A surface that sets exposed hydrophobic side chains beside carboxylates poses a double problem: a binder must cover the nonpolar area while compensating any polar group that it deprives of water. The site studied here, on a nucleotidyltransferase family protein from Parabacteroides, was of this kind, and the binder was a nanobody. All structures and changes in binding were computed, not measured.

Target sequence: MYIQQAIRKDVNRFTTICREHGIKTLYAFGSSVTDQFNPETSDIDLLVEMEDMEPMERGEKLLSLWDKLEAFFHRKVDLLTQKATTNPFLLQSINVTKLLLYDNQRKKVLI

Starting nanobody: DVQLQASGGGSVQAGGSLRLSCVASQNILNFFRMGWYRQVPGSQRERVALIRRRLSVYAGSVEGRFTISRDNAKNSIYLQMNNLKPEDSAVYYCRAESKRDYWGQGTQVTVSS

Predicted starting complex, target first:
Amino acid sequence: MYIQQAIRKDVNRFTTICREHGIKTLYAFGSSVTDQFNPETSDIDLLVEMEDMEPMERGEKLLSLWDKLEAFFHRKVDLLTQKATTNPFLLQSINVTKLLLYDNQRKKVLI
Amino acid sequence: DVQLQASGGGSVQAGGSLRLSCVASQNILNFFRMGWYRQVPGSQRERVALIRRRLSVYAGSVEGRFTISRDNAKNSIYLQMNNLKPEDSAVYYCRAESKRDYWGQGTQVTVSS
């Protein structure tokens, strides 16, 4: 699976990005975790939950995280938060396909 | 090149609402991170809200009161501003960012107590 291979090439950098941005959990979902992913053209679909923090800090960290993830994967990232997941068809797709990439309670990348 | 046209500013009493619009001259919303910034004289421009595809991010001072949205068919983004406060008074700018940055002309928002 492309996303797992990409993370495994530089686990330390990926883990640092997640830790520095106050991520509680990070999931991949949708075509990003299937054989339908095209390494040449596909966007990466991610779902992030942030730790509790001041709203201004959270906003700045989400922006920085977005930039850092696109740089890490060398492609566009479609980053979602829990608030943005109100569409029931999208929620069902996420729940069926989601793959846990990072969990701060385990303090490591789960690949 | 991309041109951005911001509108919808005006004067309103505290607690009121305004809706800002920004129209892009080209179909760019899927390729650019779009946003609203604001500036009071003598200060740096500050980020208010940003949007790309499914993610919207807000400054803490406006979260819960402001909503950024987009309409791809009209090549437009919007900022719905509710429960306005005097400290929200500023010139508001829209921005399209990727490898290049494009700024719209400002629109004045004035909130009186």
């Amino acid at each position: 699976m492309y996303i797992q291979q990409a993370i495994r090439k530089d686990v330390n950098r990926f883990t640092t990005i997640c830790r520095e941005h106050g991520i509680k959990t990070l999931y991949a979902f949708g075509s990003s975790v299937t054989d339908q992913f095209n390494p040449e053209t596909s966007d990466i679909d991610l779902l992030v939950e942030m730790e509790d923090m001041e709203p201004m800090e959270r906003g700045e960290k989400l922006l920085s995280l977005w930039d850092k993830l696109e740089a890490f994967f060398h492609r566009k990232v479609d980053l979602l938060t829990q608030k943005a997941t109100t569409n029931p068809f999208l929620l069902q797709s996420i729940n069926v396909t989601k793959l846990l990439l990072y969990d701060n309670q385990r303090k490591k990348v789960l690949i | 090149d991309v041109q951005l046209q911001a509108s919808g500013g005006g004067s309103v009493q505290a607690g009121g609402s305004l809706r800002l619009s920004c129209v892009a001259s080209q179909n760019i919303l899927n390729f650019f991170r779009m946003g609203w910034y604001r500036q009071v004289p003598g200060s740096q421009r500050e980020r208010v809200a940003l949007i790309r595809r499914r993610l919207s991010v807000y400054a803490g001072s406006v979260e819960g009161r402001f909503t950024i949205s987009r309409d791809n068919a009209k090549n437009s983004i919007y900022l719905q501003m509710n429960n306005l406060k005097p400290e929200d008074s500023a010139v508001y700018y829209c921005r399209a960012e990727s490898k290049r940055d494009y700024w719209g002309q400002g629109t004045q928002v004035t909130v009186s107590s």

Residues were numbered sequentially along each chain, without an antibody numbering scheme. The target presented a helix bearing Leu62, Leu63, Trp66 and Asp67, and a strand running from Val77 to Leu80, with Asp43, Asp45 and Lys76 nearby. The starting nanobody met this surface mainly through CDR2, helped by CDR1 and the framework. Each variant was built on the best design so far, called the working design, and compared with it.

The predicted outcome of p.Arg54Leu + p.Val57Thr was a loss of binding to the target. In CDR2, Arg54 had formed a salt bridge with target Asp78 and lain against Leu80, while binder Val57 had covered Gly59, Leu62 and Leu63 of the target helix. The variant could not be placed reliably. Either the lost charge or the hydroxyl introduced at a nonpolar contact may have been responsible.

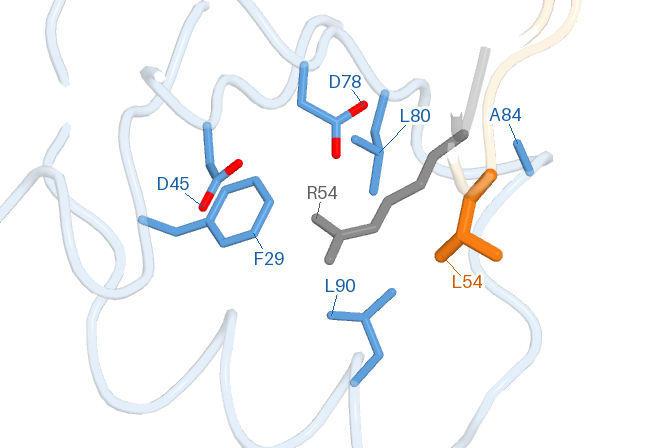
The p.Arg54Leu edit near target Asp45, Asp78 and Leu80, with the old side chain gray, the new one orange and target residues blue. Each close-up shows one of several predicted models, with close polar atoms joined by dashes; only those that persist from model to model count as bonds in the text.

The p.Tyr58Asn variant was expected to leave the nanobody less able to bind. Tyr58, in CDR2, had only grazed target Pro55 and Gly59, yet with asparagine no dependable binding arrangement emerged. Such marginal contacts did not explain the loss.

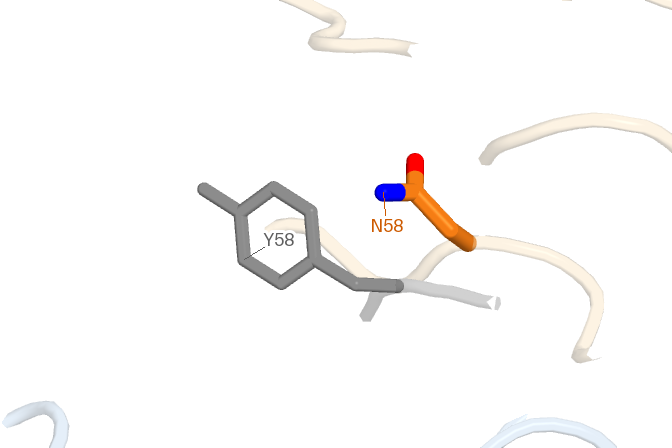
The p.Tyr58Asn edit, with no target residue near enough to be drawn.

The edit p.Phe31Tyr was, by prediction, probably neutral. This CDR1 residue brushed target Lys76 both before and after, so the added hydroxyl apparently found nothing useful to do. The working design kept phenylalanine.

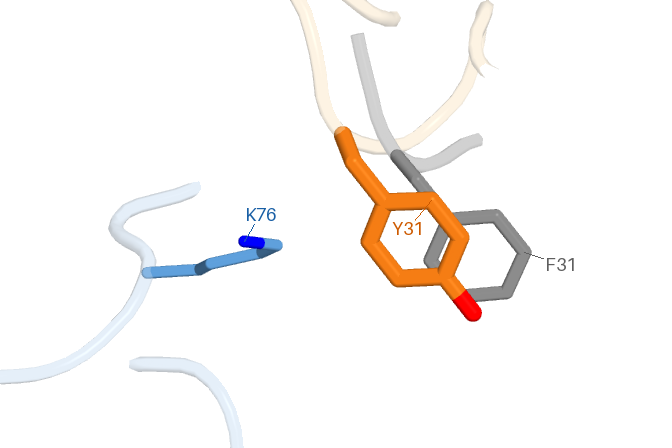
The p.Phe31Tyr edit beside target Lys76.

For p.Phe31Leu, the computed outcome was a loss of binding. Exchanging the aromatic ring for a branched aliphatic group left the nanobody without a convincing position on the target, a result that the ring's faint contact with target Lys76 could not account for.

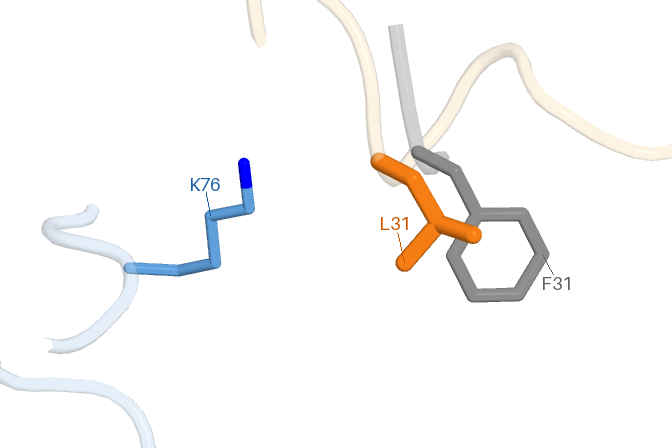
The p.Phe31Leu edit beside target Lys76.

The p.Arg33Leu variant was predicted to bind less well. Arg33, in CDR1, had rested on target Leu63 and Trp66 while pairing with Asp67, and the variant gave no trustworthy complex. Leucine could offer nonpolar surface but neither the reach nor the charge of arginine, which suggested that hydrophobicity alone was insufficient here.

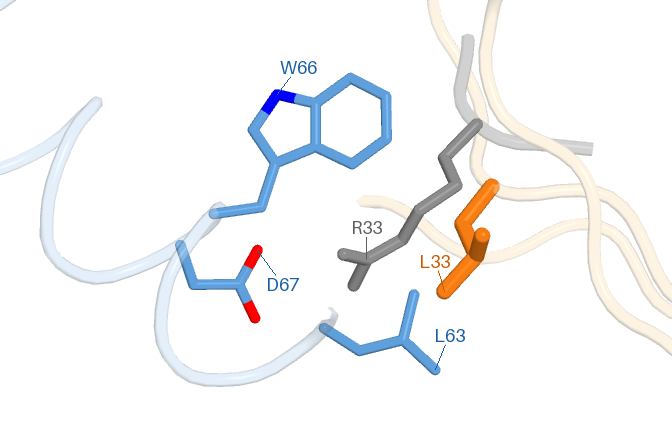
The p.Arg33Leu edit with target Leu63, Trp66 and Asp67.

As modelled, p.Arg53Met probably made a worse binder. Arg53, in CDR2, had lain against target Asp78, whereas the methionine variant had no well-defined placement. Methionine is also long and flexible, so the likelier deficit was the positive charge beside an acidic part of the target.

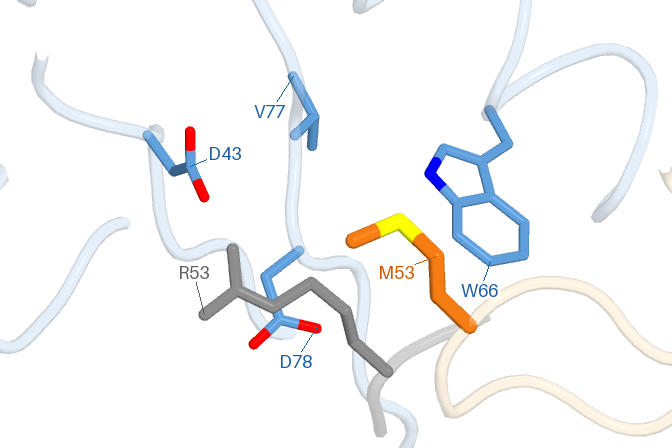
The p.Arg53Met edit with target Asp43, Trp66, Val77 and Asp78.

The predicted outcome of p.Leu55Ser was a large gain in binding. Serine preserved this CDR2 position's contacts with target Trp66 and Leu79 and added a hydrogen bond to the Leu79 backbone. A small hydroxyl side chain plausibly suited the strand because it could satisfy an exposed peptide group that leucine could only cover. Elsewhere, the backbone of binder Phe31 bonded to target Lys76, framework Arg47 paired with target Asp67, and framework Ser61 met target Met56, suggesting that the whole interface had resettled. The edit entered the working design.

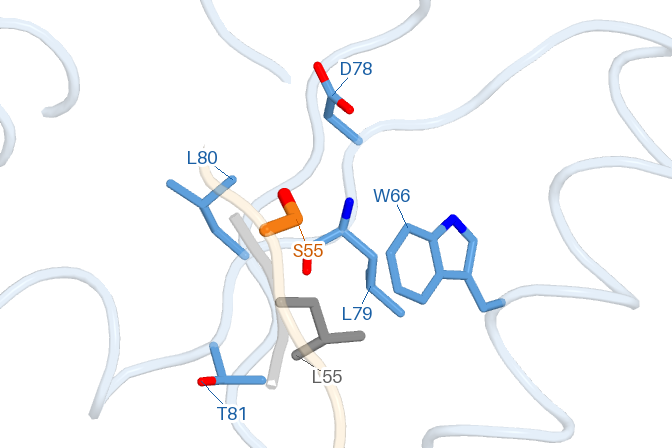
The p.Leu55Ser edit with target Trp66 and Asp78 to Thr81.

The p.Phe31Ile variant was expected to leave the nanobody better able to bind, and it was carried forward. The hydrogen bond from this residue's backbone to target Lys76 persisted, so the contacts offered no explanation. Isoleucine's branching close to the main chain may have favored a useful CDR1 conformation, although leucine and tyrosine had been tried before Ser55 was present and were not strictly comparable.

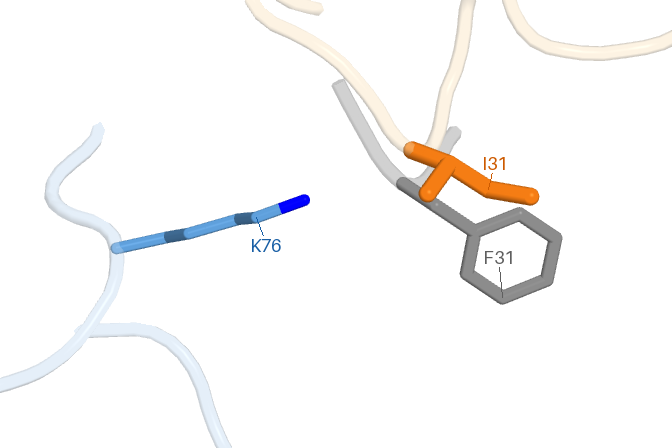
The p.Phe31Ile edit beside target Lys76.

By prediction, p.Arg53Ser probably gave a much worse binder. In the working design, Arg53 now formed salt bridges with target Asp43 and Asp78; serine scarcely reached Asp78. Binder Arg52 also shifted, trading target Asp43 for Glu70 and bonding to the backbone of target Val77. Together with the methionine result, this pointed to a need for positive charge at position 53.

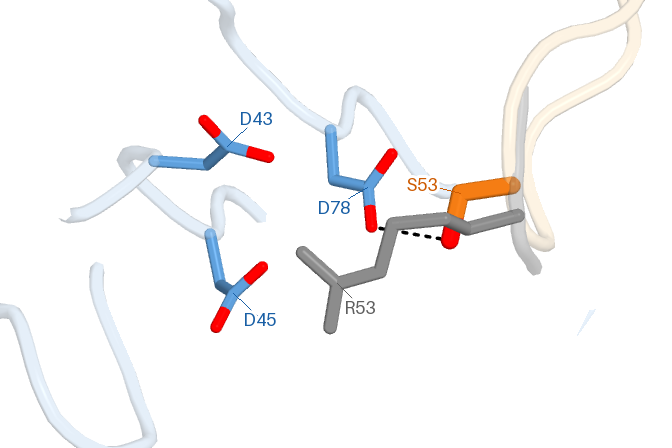
The p.Arg53Ser edit with target Asp43, Asp45 and Asp78.

The computed outcome of p.Arg52Asn was a large loss of binding. Arg52, in CDR2, had paired with target Asp43 and Asp78 while lying along Trp66 and Lys76. Asparagine still touched Trp66 and hydrogen-bonded to Asp78, but gave up the rest. Binder Arg53 and Ser55 also lost packing against the target strand, and new salt bridges elsewhere did not compensate. The shorter side chain seemed unable to fill the space between helix and strand.

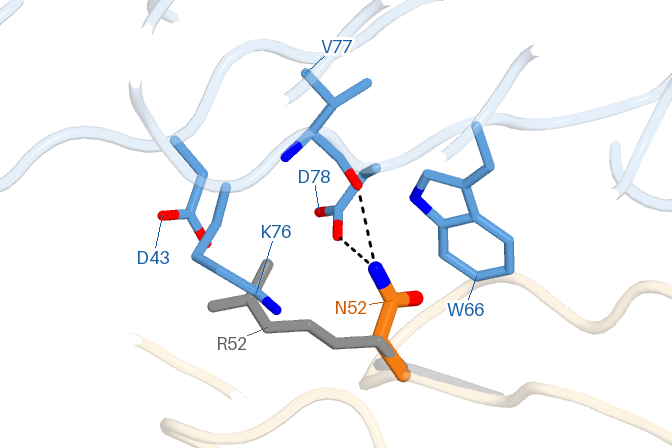
The p.Arg52Asn edit with target Asp43, Trp66, Lys76 and Asp78.

The p.Arg33Ile variant was predicted to be far less able to bind. Arg33 had leaned on target Trp66 and paired with Asp67, and with isoleucine the complex could not be modelled with any assurance. This echoed the leucine result and implied that even the improved interface depended on that charged contact.

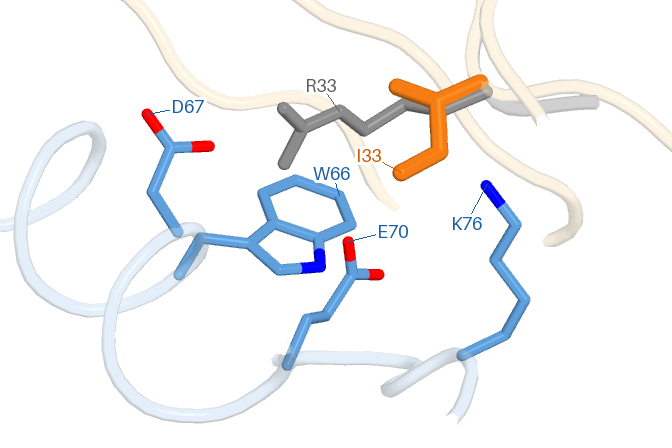
The p.Arg33Ile edit with target Trp66, Asp67, Glu70 and Lys76.

As modelled, p.Arg52Tyr probably made a better binder, and it joined the working design. Tyrosine surrendered the salt bridges to target Asp43 and Asp78, but hydrogen-bonded to Asp43 and fitted against it, Trp66, Lys76 and Val77. Binder Arg54 gained packing and a backbone hydrogen bond with target Asp78 as binder Arg53 lost its packing there, and framework Arg47 bonded to the backbone of target Leu63. Set beside asparagine, this suggested that position 52 needed bulk and a far-reaching polar tip more than a charge.

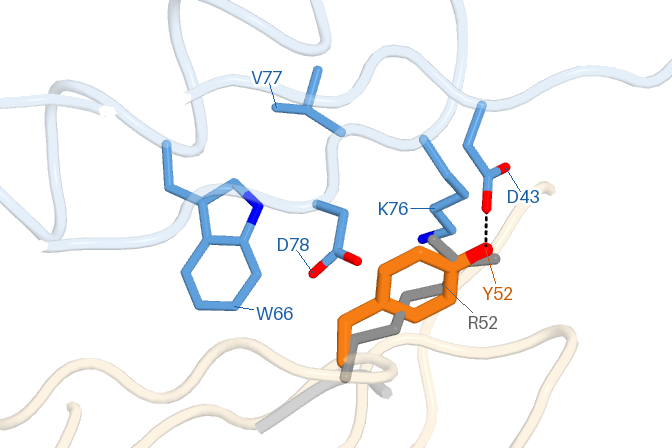
The p.Arg52Tyr edit with target Asp43, Trp66, Lys76 and Val77.

For p.Tyr52Asp + p.Arg53Leu, the predicted outcome was a large loss of binding. The edits removed both the ring lying against target Trp66, Lys76 and Val77 and the arginine paired with target Asp43, and no credible complex remained. Adding a carboxylate while deleting a positive charge probably caused repulsion at this acidic patch, although the two effects could not be separated.

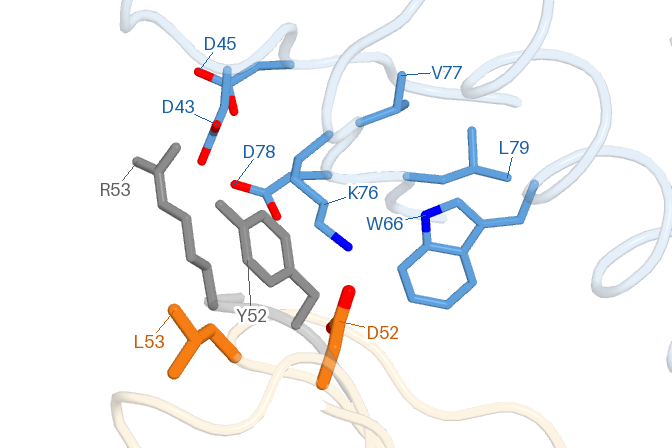
The p.Tyr52Asp + p.Arg53Leu edits with target Asp43, Asp45, Trp66 and Asp78.

The p.Leu50Met + p.Tyr58Leu variant was expected to be better able to bind, and both CDR2 edits were kept. Met50 covered target Leu63 and Trp66, as leucine had. Tyr58 had skimmed target Gly59 and Leu63, whereas Leu58 skimmed only Gly59, and framework Arg47 lost its bond to the target backbone. Flexible methionine may have fitted the helix more closely, but the contacts showed no clear cause and neither edit could be credited alone.

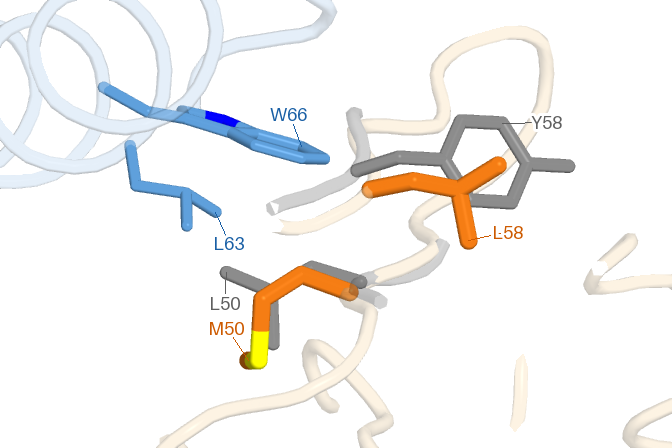
The p.Leu50Met + p.Tyr58Leu edits with target Leu63 and Trp66.

By prediction, p.Ile31Pro + p.Arg54Trp probably gave a much worse binder. Arg54 had by now spread over target Phe29, Asp78, Leu80 and Leu90, with salt bridges to Asp45 and Asp78 and a hydrogen bond from its own backbone to Asp78. Tryptophan retained only packing against Asp78 and Leu90. Binder position 31 remained at the fringe of target Lys76. The lost polar contacts offered a ready explanation, but proline might also have distorted CDR1.

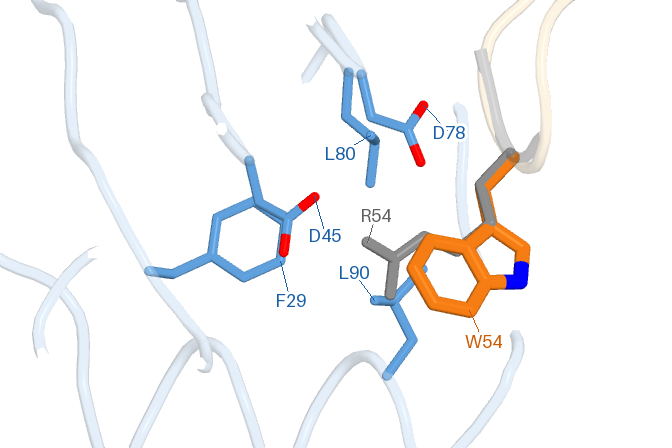
The p.Arg54Trp edit with target Phe29, Asp45, Asp78, Leu80 and Leu90.

The computed outcome of p.Ile51Trp was a large loss of binding. Both residues at this CDR2 position made only glancing contact with target Trp66, so the interface did not reveal why. The bulky indole may have disturbed the nanobody's own packing beneath the binding loop.

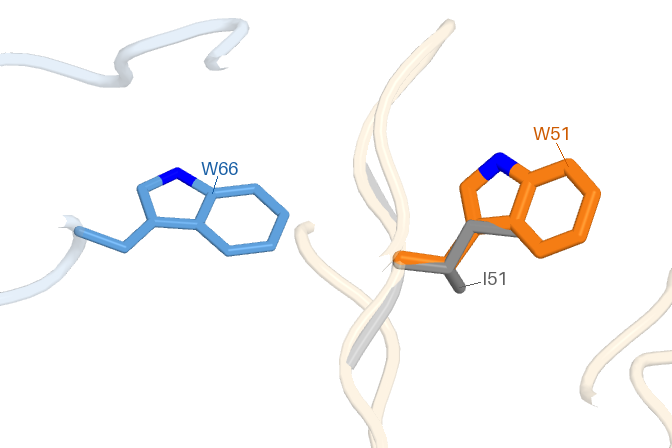
The p.Ile51Trp edit near target Trp66.

The p.Arg33Asn variant was predicted to leave the nanobody far less able to bind. Without the arginine that had contacted target Trp66 and Asp67, its placement again became uncertain. A short neutral amide thus failed as the aliphatic residues had, suggesting that polarity could not substitute for length and charge.

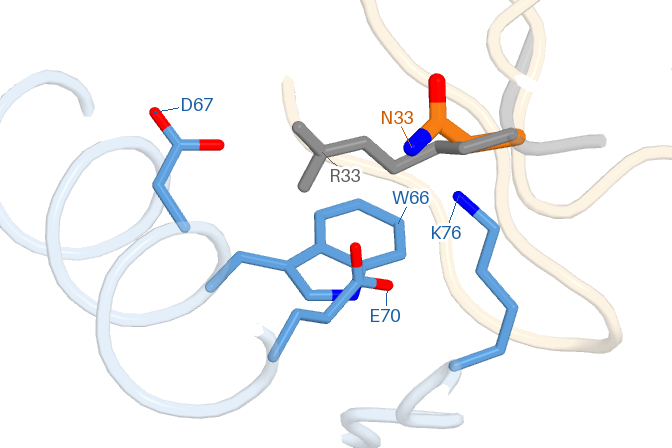
The p.Arg33Asn variant laid onto the working design's pose, with target Trp66, Asp67, Glu70 and Lys76.

As modelled, p.Arg54His + p.Leu58Phe probably made a worse binder. His54 kept the backbone hydrogen bond to target Asp78, bonded to it through the side chain too, and still met Leu80 and Leu90. It lacked arginine's salt bridges to target Asp45 and Asp78, however, and the contact with Phe29. Binder Phe58 remained peripheral, near target Gly59 and Leu63, while binder Glu97 came close to the like-charged target Asp67. Poorer charge pairing was a plausible cause, though neither edit was tested alone.

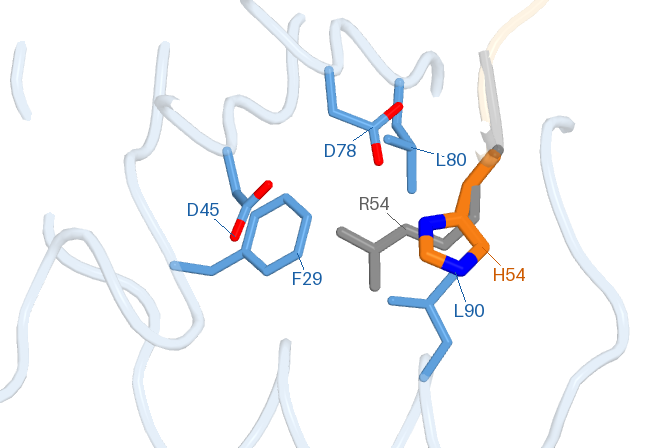
The p.Arg54His edit with target Phe29, Asp45, Asp78, Leu80 and Leu90.

The best design overall carried p.Phe31Ile + p.Leu50Met + p.Arg52Tyr + p.Leu55Ser + p.Tyr58Leu. It was predicted to bind far better than the starting nanobody, through a confidently modelled interface.

Final nanobody: DVQLQASGGGSVQAGGSLRLSCVASQNILNIFRMGWYRQVPGSQRERVAMIYRRSSVLAGSVEGRFTISRDNAKNSIYLQMNNLKPEDSAVYYCRAESKRDYWGQGTQVTVSS

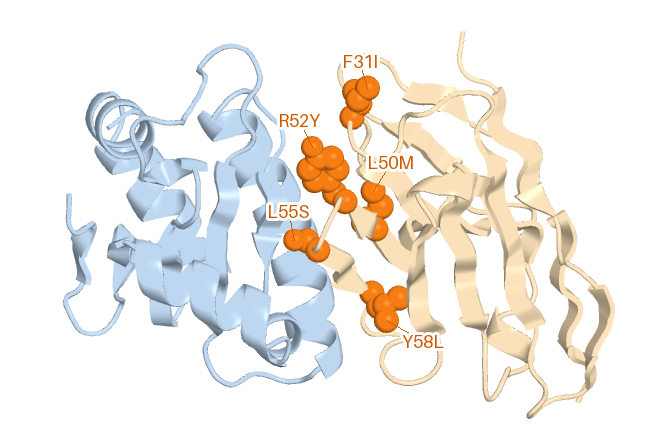
The whole final complex, with the target pale blue, the binder pale orange and side chains that differ from the start as orange spheres.

Taken together, the predictions favored a binder that met the target's carboxylates with long, positively charged side chains: Arg33 and Arg47 for target Asp67, Arg53 for target Asp43, and Arg54 for target Asp45 and Asp78. The evidence was firmest at positions 33 and 53, since Arg54 was replaced only alongside other edits and Arg47 was never varied. Charge was not preferred everywhere, for position 52 did best with a large aromatic side chain bearing a hydroxyl. At position 55 the predictions favored a small hydrogen-bonding residue, with serine finally engaging target Asp78 and the backbone of Leu79 and Leu80. Nonpolar Met50 and Val57 of the binder covered the target helix around Leu63 and Trp66, while binder Ser61 and the backbone of CDR3 Glu97 reached target Met56 and Lys76, respectively.

The predictions disfavored neutralizing the arginines that faced the acidic groups, shortening residue 52, and placing tryptophan at position 51. They also cautioned against treating lightly contacting positions as free to vary: isoleucine was preferred at 31 and asparagine was poorly tolerated at 58, although neither position had much contact with the target.